Side-chain swaps in a minibinder for a VOC domain-containing protein

The target, a VOC domain-containing protein or one domain of it: MKIPVKRLDHVQICIPFGAEDEARAFYTDLLGFMEIEKPDSLKANGGLWYQVGDIELHIGVEDRDGYNSKSHPAFEVENIDEVRRYLEENGVPTKDEKPIPGVKRFSFRDPFHNRIEFLSKS

The starting minibinder, 70 residues long: QRNFKLGYTEYTEGQLEFAAEQYSRIAELNRRLLAKGGLSREERERAEFLAEAFQIFHQRARAQIRRLNQ

Backbone model:
Amino acid sequence: MKIPVKRLDHVQICIPFGAEDEARAFYTDLLGFMEIEKPDSLKANGGLWYQVGDIELHIGVEDRDGYNSKSHPAFEVENIDEVRRYLEENGVPTKDEKPIPGVKRFSFRDPFHNRIEFLSKS
Amino acid sequence: QRNFKLGYTEYTEGQLEFAAEQYSRIAELNRRLLAKGGLSREERERAEFLAEAFQIFHQRARAQIRRLNQ
């Protein structure tokens, strides 16, 4: 069988337990992502949910002992050069990635060391 | 204004050091944007919030680092 996947529905990244205020200041206030309400049954688990384009980004909570991974979500953005300047000007360092023909891209880390990639296609 | 709660009891020292450094950088760069001037009202309001919030987060992370080293 080929699994008949329709689309990516959401992706989760994690923060340490008790870091929701810090994450909200980064993802809602600095990045401008649209926070959405979690279902009541999941609110006790902590974390934050966002609508990001046509998918959801879920910020889960976990014990983050020894987290160091190159795993990351990538988001396609408009005006990528302006977005990159905005991040740098607001104190979020960005990193060039290996070139892909027809793609502008860069990565950055949130305060919890999660890697995020932004890209634009020509 | 949002209330900010201390929630660092589950962080390792390495996680706190990385976070504290980024909090400090965000706060400092937004203070520099405010001092430079030329911001729209919306940009100024955001920079004021970011400078204040991330300074508080930085101070709390440093306080927790000191506690872990006692």

The binder lays two helices across the site. Helix 1 meets target R109, P111 and H113 and the stretch from E89 to P93. Helix 2 covers the target helix running from D21 to L30, and a binder loop reaches target P16. All structures and binding changes here are a computational model's predictions, with none observed in an experiment. Each design is compared with the working design, the best so far.

Design 1. Binder F18 rests against target R109, P111 and H113, while binder Q22 touches P111 and hydrogen-bonds to the R109 backbone. Is complex formation favoured or disfavoured by F18M/Q22M?

Result: Neither; predicted binding is about the same, and the starting design stays. M18 keeps only target H113, and M22 lies against target D110 and P111. The hydrogen bond appears dispensable here.

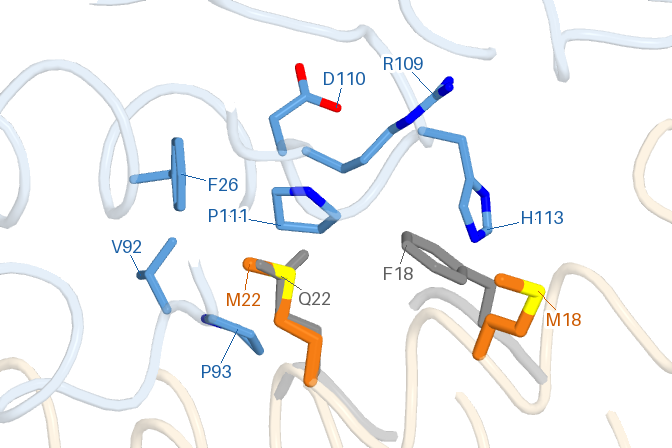
F18M/Q22M, with old side chains in gray, new ones in orange, and target F26, V92, P93, R109, D110, P111 and H113 in blue. Throughout, dashed lines are the polar contacts of just the one model drawn; some don't hold up in repeat predictions, and the text doesn't count them.

Design 2. G7, in the binder loop, grazes target F17. Is the G7D variant worth pursuing?

Result: Not for binding, which is essentially unchanged in the model. D7 settles against F17, but binder E10 now sits near target D63, and repulsion between those acids may cancel any gain.

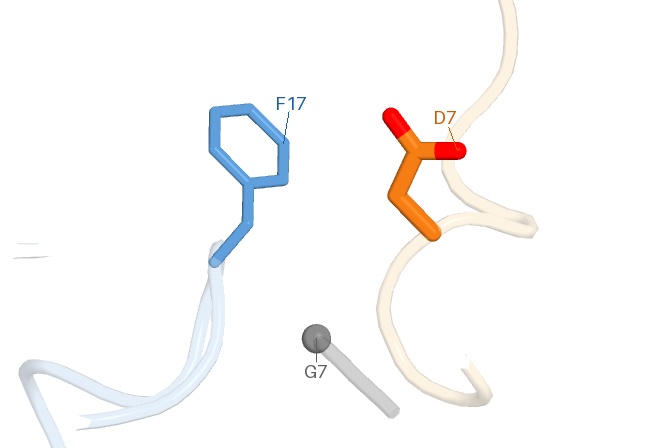
G7D beside target F17, with the old binder laid onto the new pose.

Design 3. Along helix 1 from F18, binder R25 leans on target G91 and P93. Would you expect F18L/R25A to help the binder engage?

Result: No, predicted engagement seems unaffected. L18 holds only target H113, and A25 hardly reaches G91, suggesting that the long arginine is not essential.

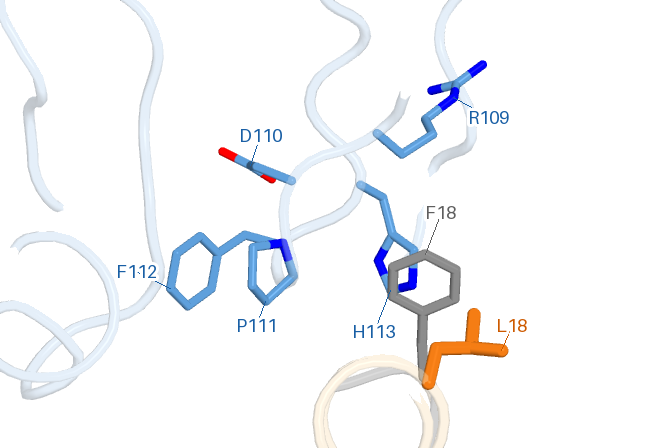
F18L among target R109, D110, P111, F112 and H113.

Design 4. Binder F18 still spans target R109, P111 and H113. True or false: F18I would outperform the working design.

Result: False, it is predicted to underperform badly. I18 retains only H113, as methionine and leucine do, so contacts alone do not explain the drop. Isoleucine branches close to the backbone and may fit this helical position poorly.

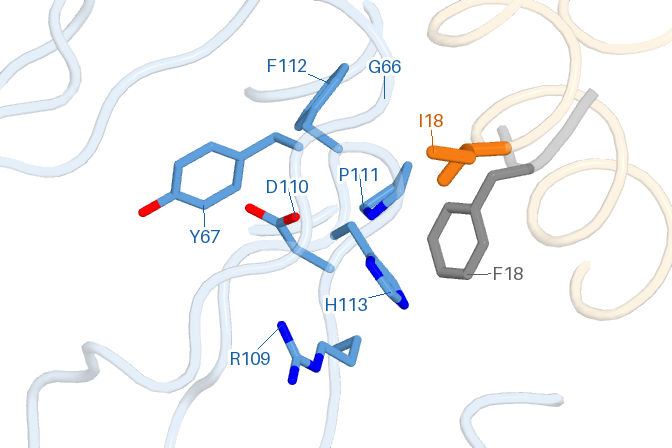
F18I with target G66, Y67 and R109 through H113.

Design 5. Binder Q22 hydrogen-bonds to the backbone of target R109 and touches P111. Any binding penalty from Q22K?

Result: Yes, a large predicted penalty, and the model cannot place the binder reliably. Since methionine is tolerated here, the likely trouble is lysine's positive charge near target R109.

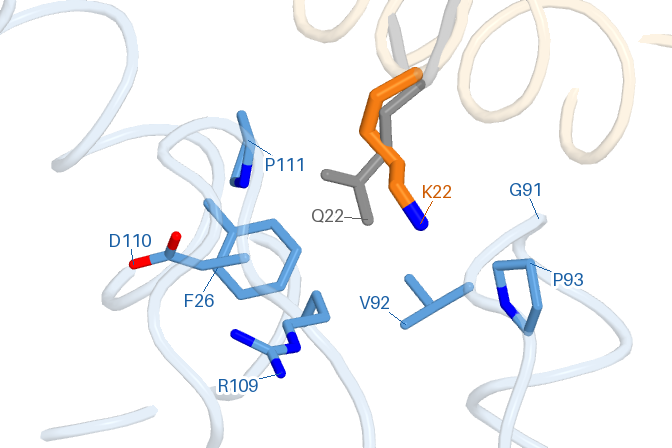
Q22K laid onto the earlier pose, near target F26, G91 through P93 and R109 through P111.

Design 6. Binder T12 brushes target D65 from the loop, and binder F18 covers target R109, P111 and H113. Is complex formation favoured or disfavoured by T12S/F18Y?

Result: Strongly disfavoured in the prediction. S12 skims target D65 and G66, while Y18 keeps only H113. Similar contact losses are tolerated in other designs, so the cause is unclear and neither swap can be singled out.

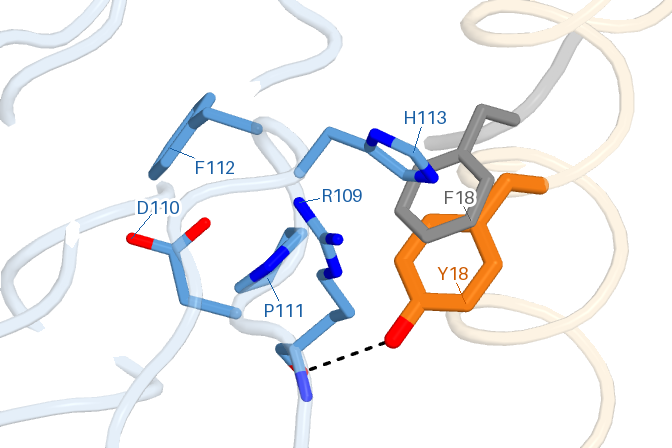
F18Y beside target R109 through H113.

Design 7. Binder A19, on helix 1, sits against target P111. Is A19L worth pursuing for binding?

Result: No, it is predicted to bind far worse, with no trustworthy bound arrangement. Alanine probably lets the helix approach P111 closely, leaving too little room for leucine.

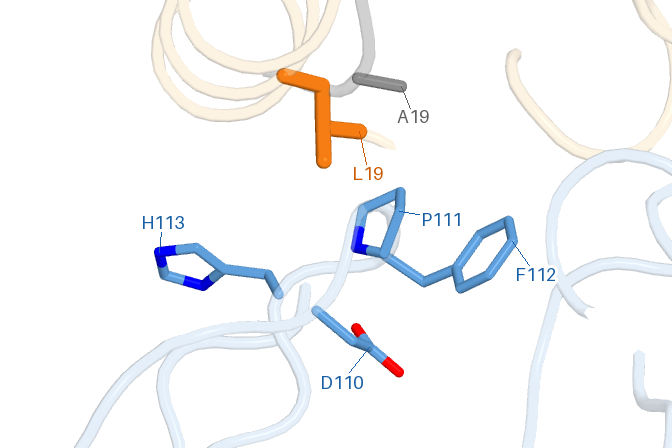
A19L with target D110, P111, F112 and H113.

Design 8. Y11, in the binder loop, touches target P16. Would you expect Y11W to help the binder engage?

Result: Yes, it is expected to help, and W11 enters the working design. Tryptophan keeps P16 and also reaches target F112. Its larger ring system probably covers more of this nonpolar patch.

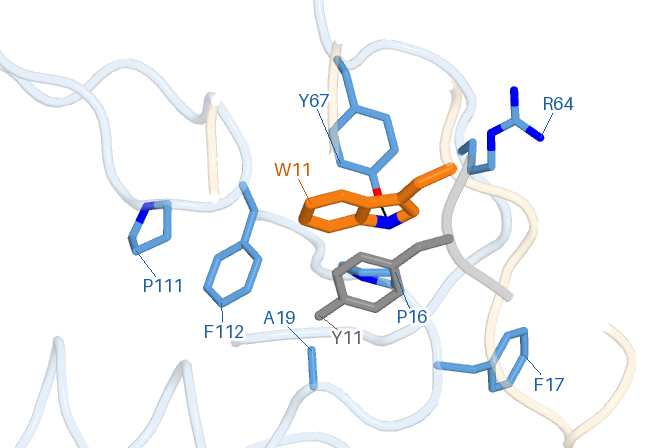
Y11W among target P16, F17, A19, R64, Y67, P111 and F112.

Design 9. On helix 2, binder F49 contacts target A25 and D29, and binder L50 contacts target D29 and L30. True or false: F49R/L50F would outperform the working design.

Result: False, its computed binding is far weaker. F50 keeps the leucine's partners, but R49 finds no lasting contact despite the nearby acid. Binder K5 and E10 pick up target F17, while binder I26 loses target F26, binder L29 loses target N90, and binder R46 loses its hydrogen bond to target Y86. The pair may disturb how both helices sit.

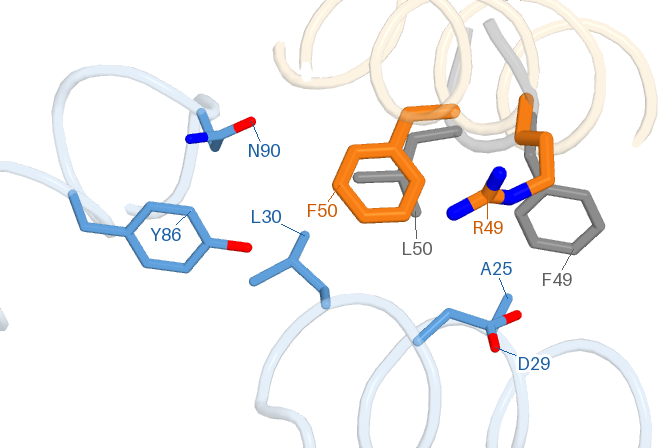
F49R/L50F with target A25, D29, L30, Y86 and N90.

Design 10. Binder E10, in the loop, has no consistent partner on the target. Any binding penalty from E10I?

Result: None is predicted, and no bonus either. I10 touches target D63, but trading the acid for a nonpolar contact there seems to offer little.

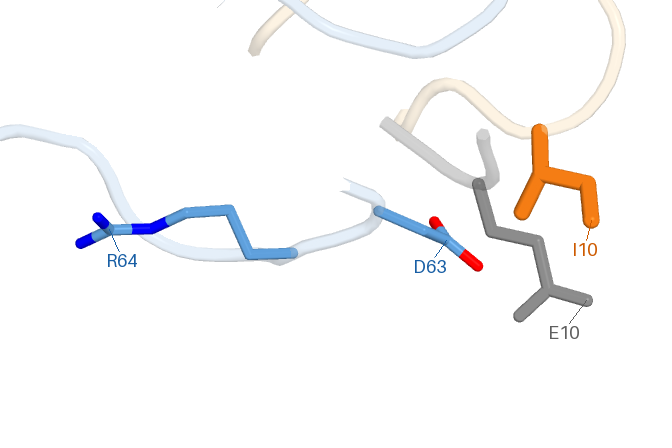
E10I beside target D63 and R64.

Design 11. Binder T9 makes no stable target contact, while binder L29, on helix 1, lies along target E89, N90 and G91. Is complex formation favoured or disfavoured by T9W/L29R?

Result: Heavily disfavoured, the model says. The binder shifts, W9 finds no partner, and R29 only brushes E89 and N90. A long side chain may be hard to accommodate at 29, although the tryptophan could also contribute.

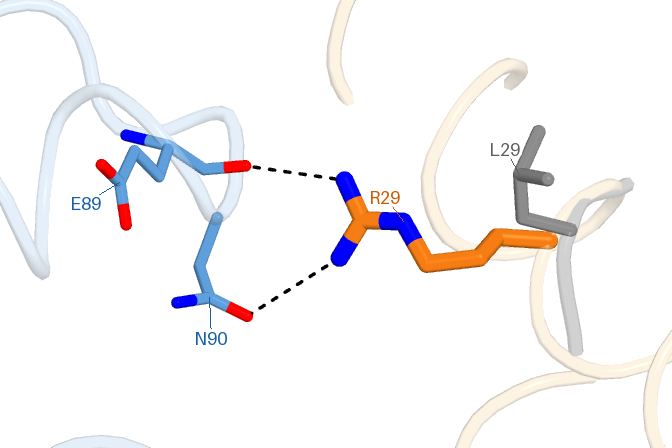
L29R near target E89 and N90, with the old binder laid onto the new pose.

Design 12. Binder E10 remains unpartnered, and binder L29 still meets target E89 through G91. Is E10R/L29G worth pursuing?

Result: Yes, it is predicted to bind better, and both swaps join W11 in the working design. R10 lies against target F17 and forms a salt bridge with target D63. G29 makes only glancing contact, and binder Q22 loses its hydrogen bond to target R109. The charge pairing is a plausible source of the gain, but glycine may also ease crowding, and the two effects are not separated.

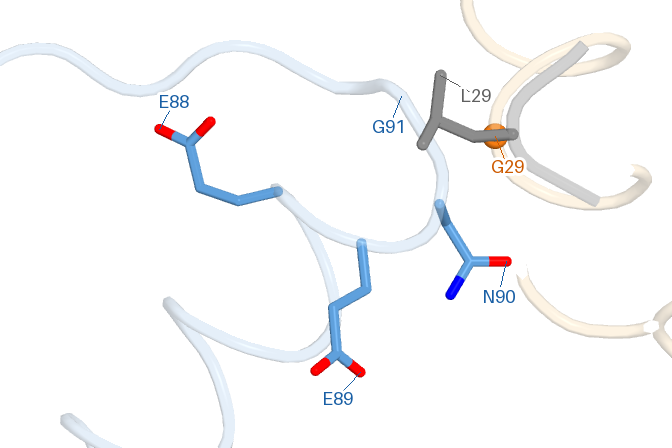
L29G with target E88, E89, N90 and G91.

Design 13. F4, near the start of the binder, now touches target D21. Would you expect F4L to help engagement?

Result: No, modelled engagement is about the same. L4 has no regular contact, which suggests that the ring's touch on D21 adds little.

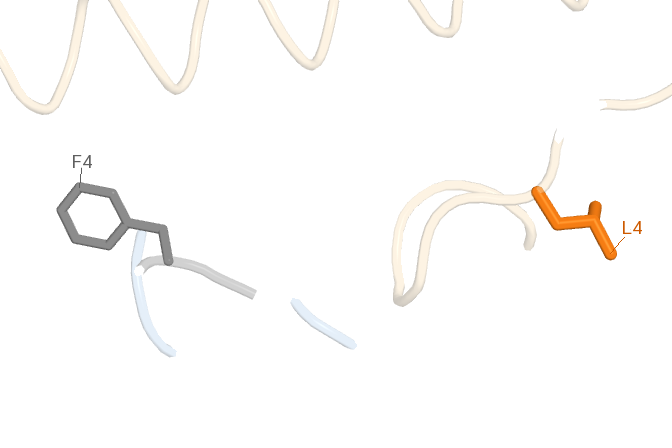
F4L, with the old binder laid onto the new pose and no target residue near enough to draw.

Design 14. Binder K5 makes a backbone hydrogen bond to target D21, and binder F18 now rests on target P111 and H113. True or false: K5N/F18Y would outperform the working design.

Result: False, the two are predicted to tie. Y18 keeps both partners, while binder N5 and F4 lose touch with D21. That attachment may be minor, or tyrosine may offset its loss.

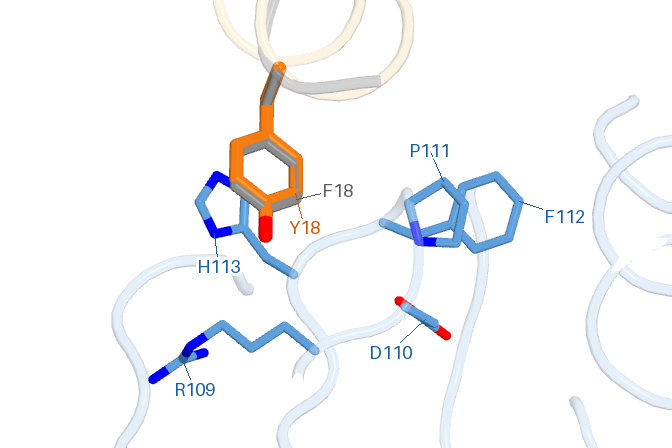
F18Y among target R109 through H113.

Design 15. Binder Q15, on helix 1, lightly touches target P16 and R64, a turn away from binder F18. Any binding penalty from Q15E/F18Y?

Result: None in the model, and no bonus either. E15 skims target R64, D65 and G66, and Y18 preserves the contacts with target P111 and H113. Neither seems to add a substantial interaction.

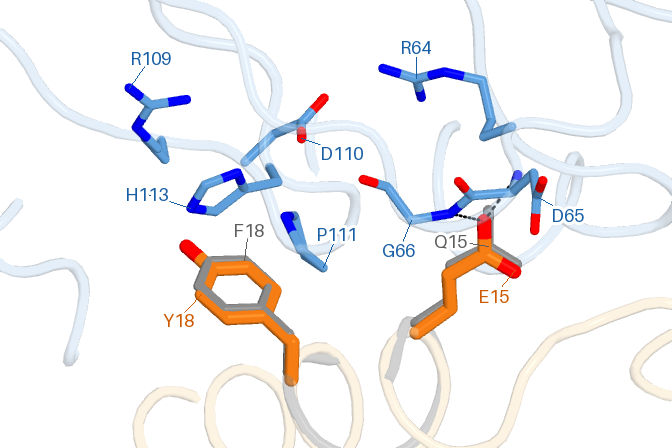
Q15E/F18Y with target R64 through G66, R109 through P111 and H113.

Design 16. Binder Q15 grazes target P16 and R64, and binder G29 grazes target E89 through G91. Is complex formation favoured or disfavoured by Q15M/G29I?

Result: Disfavoured, by prediction. M15 nestles against target P16 and R64 through G66, and I29 against target N90 and G91. Binder A19 regains target P111 and binder Q22 its hydrogen bond, but binder I26 trades target V92 for G91, and binder N30 loses its hydrogen bond to N90. The added bulk may reseat helix 1 less favourably despite the new contacts.

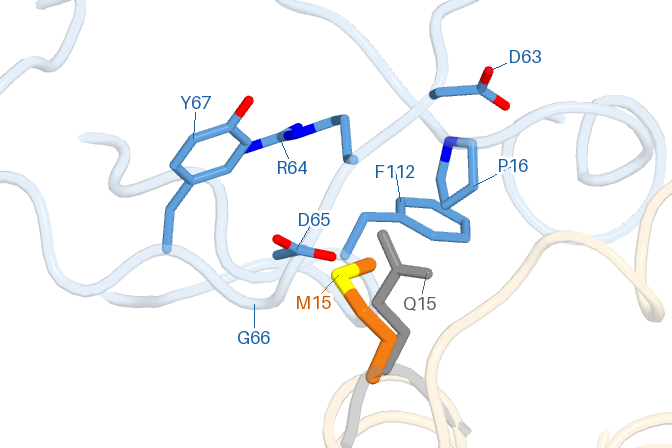
Q15M among target P16, D63 through Y67 and F112.

Design 17. Binder G7 just reaches target F17 and G18, and binder F18 sits on target P111 and H113. Is G7N/F18Y worth pursuing?

Result: Yes, predicted binding improves, and both swaps enter the working design. N7 and Y18 keep much the same contacts, but binder L6 and Y8 now meet target E22, while binder F57 leaves target D21. Asparagine may favour a useful loop shape. Other designs with Y18 show no gain, though neither swap is tested alone.

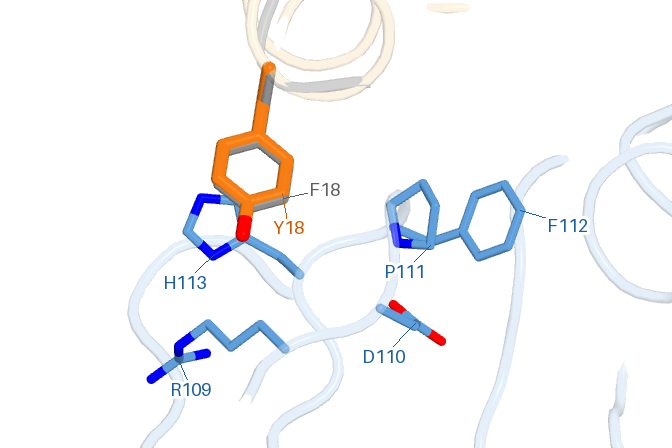
F18Y next to target R109 through H113.

Design 18. Binder R25 contacts target G91 and P93, and binder F57, on helix 2, covers target E22 and A25. Would you expect R25L/F57R to help engagement?

Result: No, it is expected to hinder it greatly. Both new residues keep those partners, and R57 adds a salt bridge to target D21. However, binder L6 and Y8 no longer press against target E22, nor binder R46 against target Y86. Arginine may displace the loop, but L25 could share the blame.

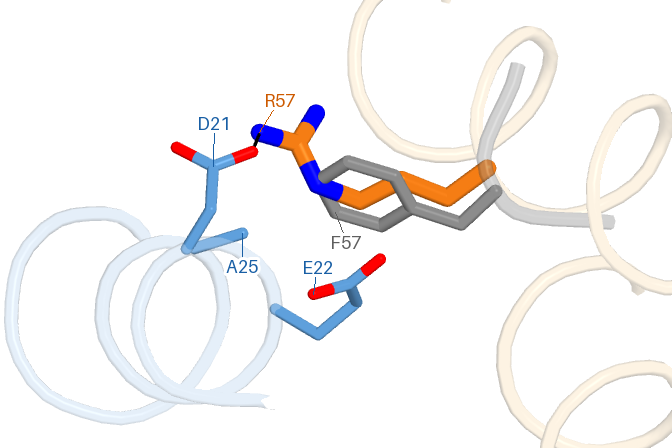
F57R with target D21, E22 and A25.

The best overall is design 17, which carries G7N/E10R/Y11W/F18Y/L29G and is predicted to bind far better than the start: QRNFKLNYTRWTEGQLEYAAEQYSRIAEGNRRLLAKGGLSREERERAEFLAEAFQIFHQRARAQIRRLNQ

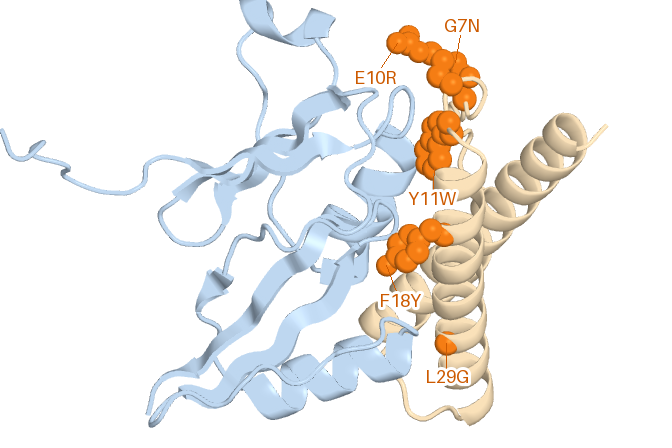
The final complex, with the target in pale blue, the binder in pale orange and side chains that differ from the start as orange spheres.

What does this target want from a binder? In the loop, the predictions favour tryptophan at 11, the only swap to bring a gain alone. In the final model it covers target P16, A19 and F112 and hydrogen-bonds to the F17 backbone. They also favour arginine at 10, facing target D63, together with glycine at 29, and asparagine at 7 together with tyrosine at 18.

On the helices, the favoured design keeps a small alanine at 19 and sets binder Y18, Q22 and Y23 around target P111. Nonpolar binder I26, L50 and F54 cover the patch around target F26 and L30, flanked by the binder's aromatic F49 and F57. Binder N30 and R46 supply hydrogen bonds to target N90 and Y86, respectively.

The predictions argue against isoleucine at 18, leucine at 19 and lysine at 22. From paired swaps only, they also caution against arginine at 29, 49 or 57 and added bulk at 15 and 29 together. A new contact, even a salt bridge, seems a poor trade when it unsettles the surrounding interface.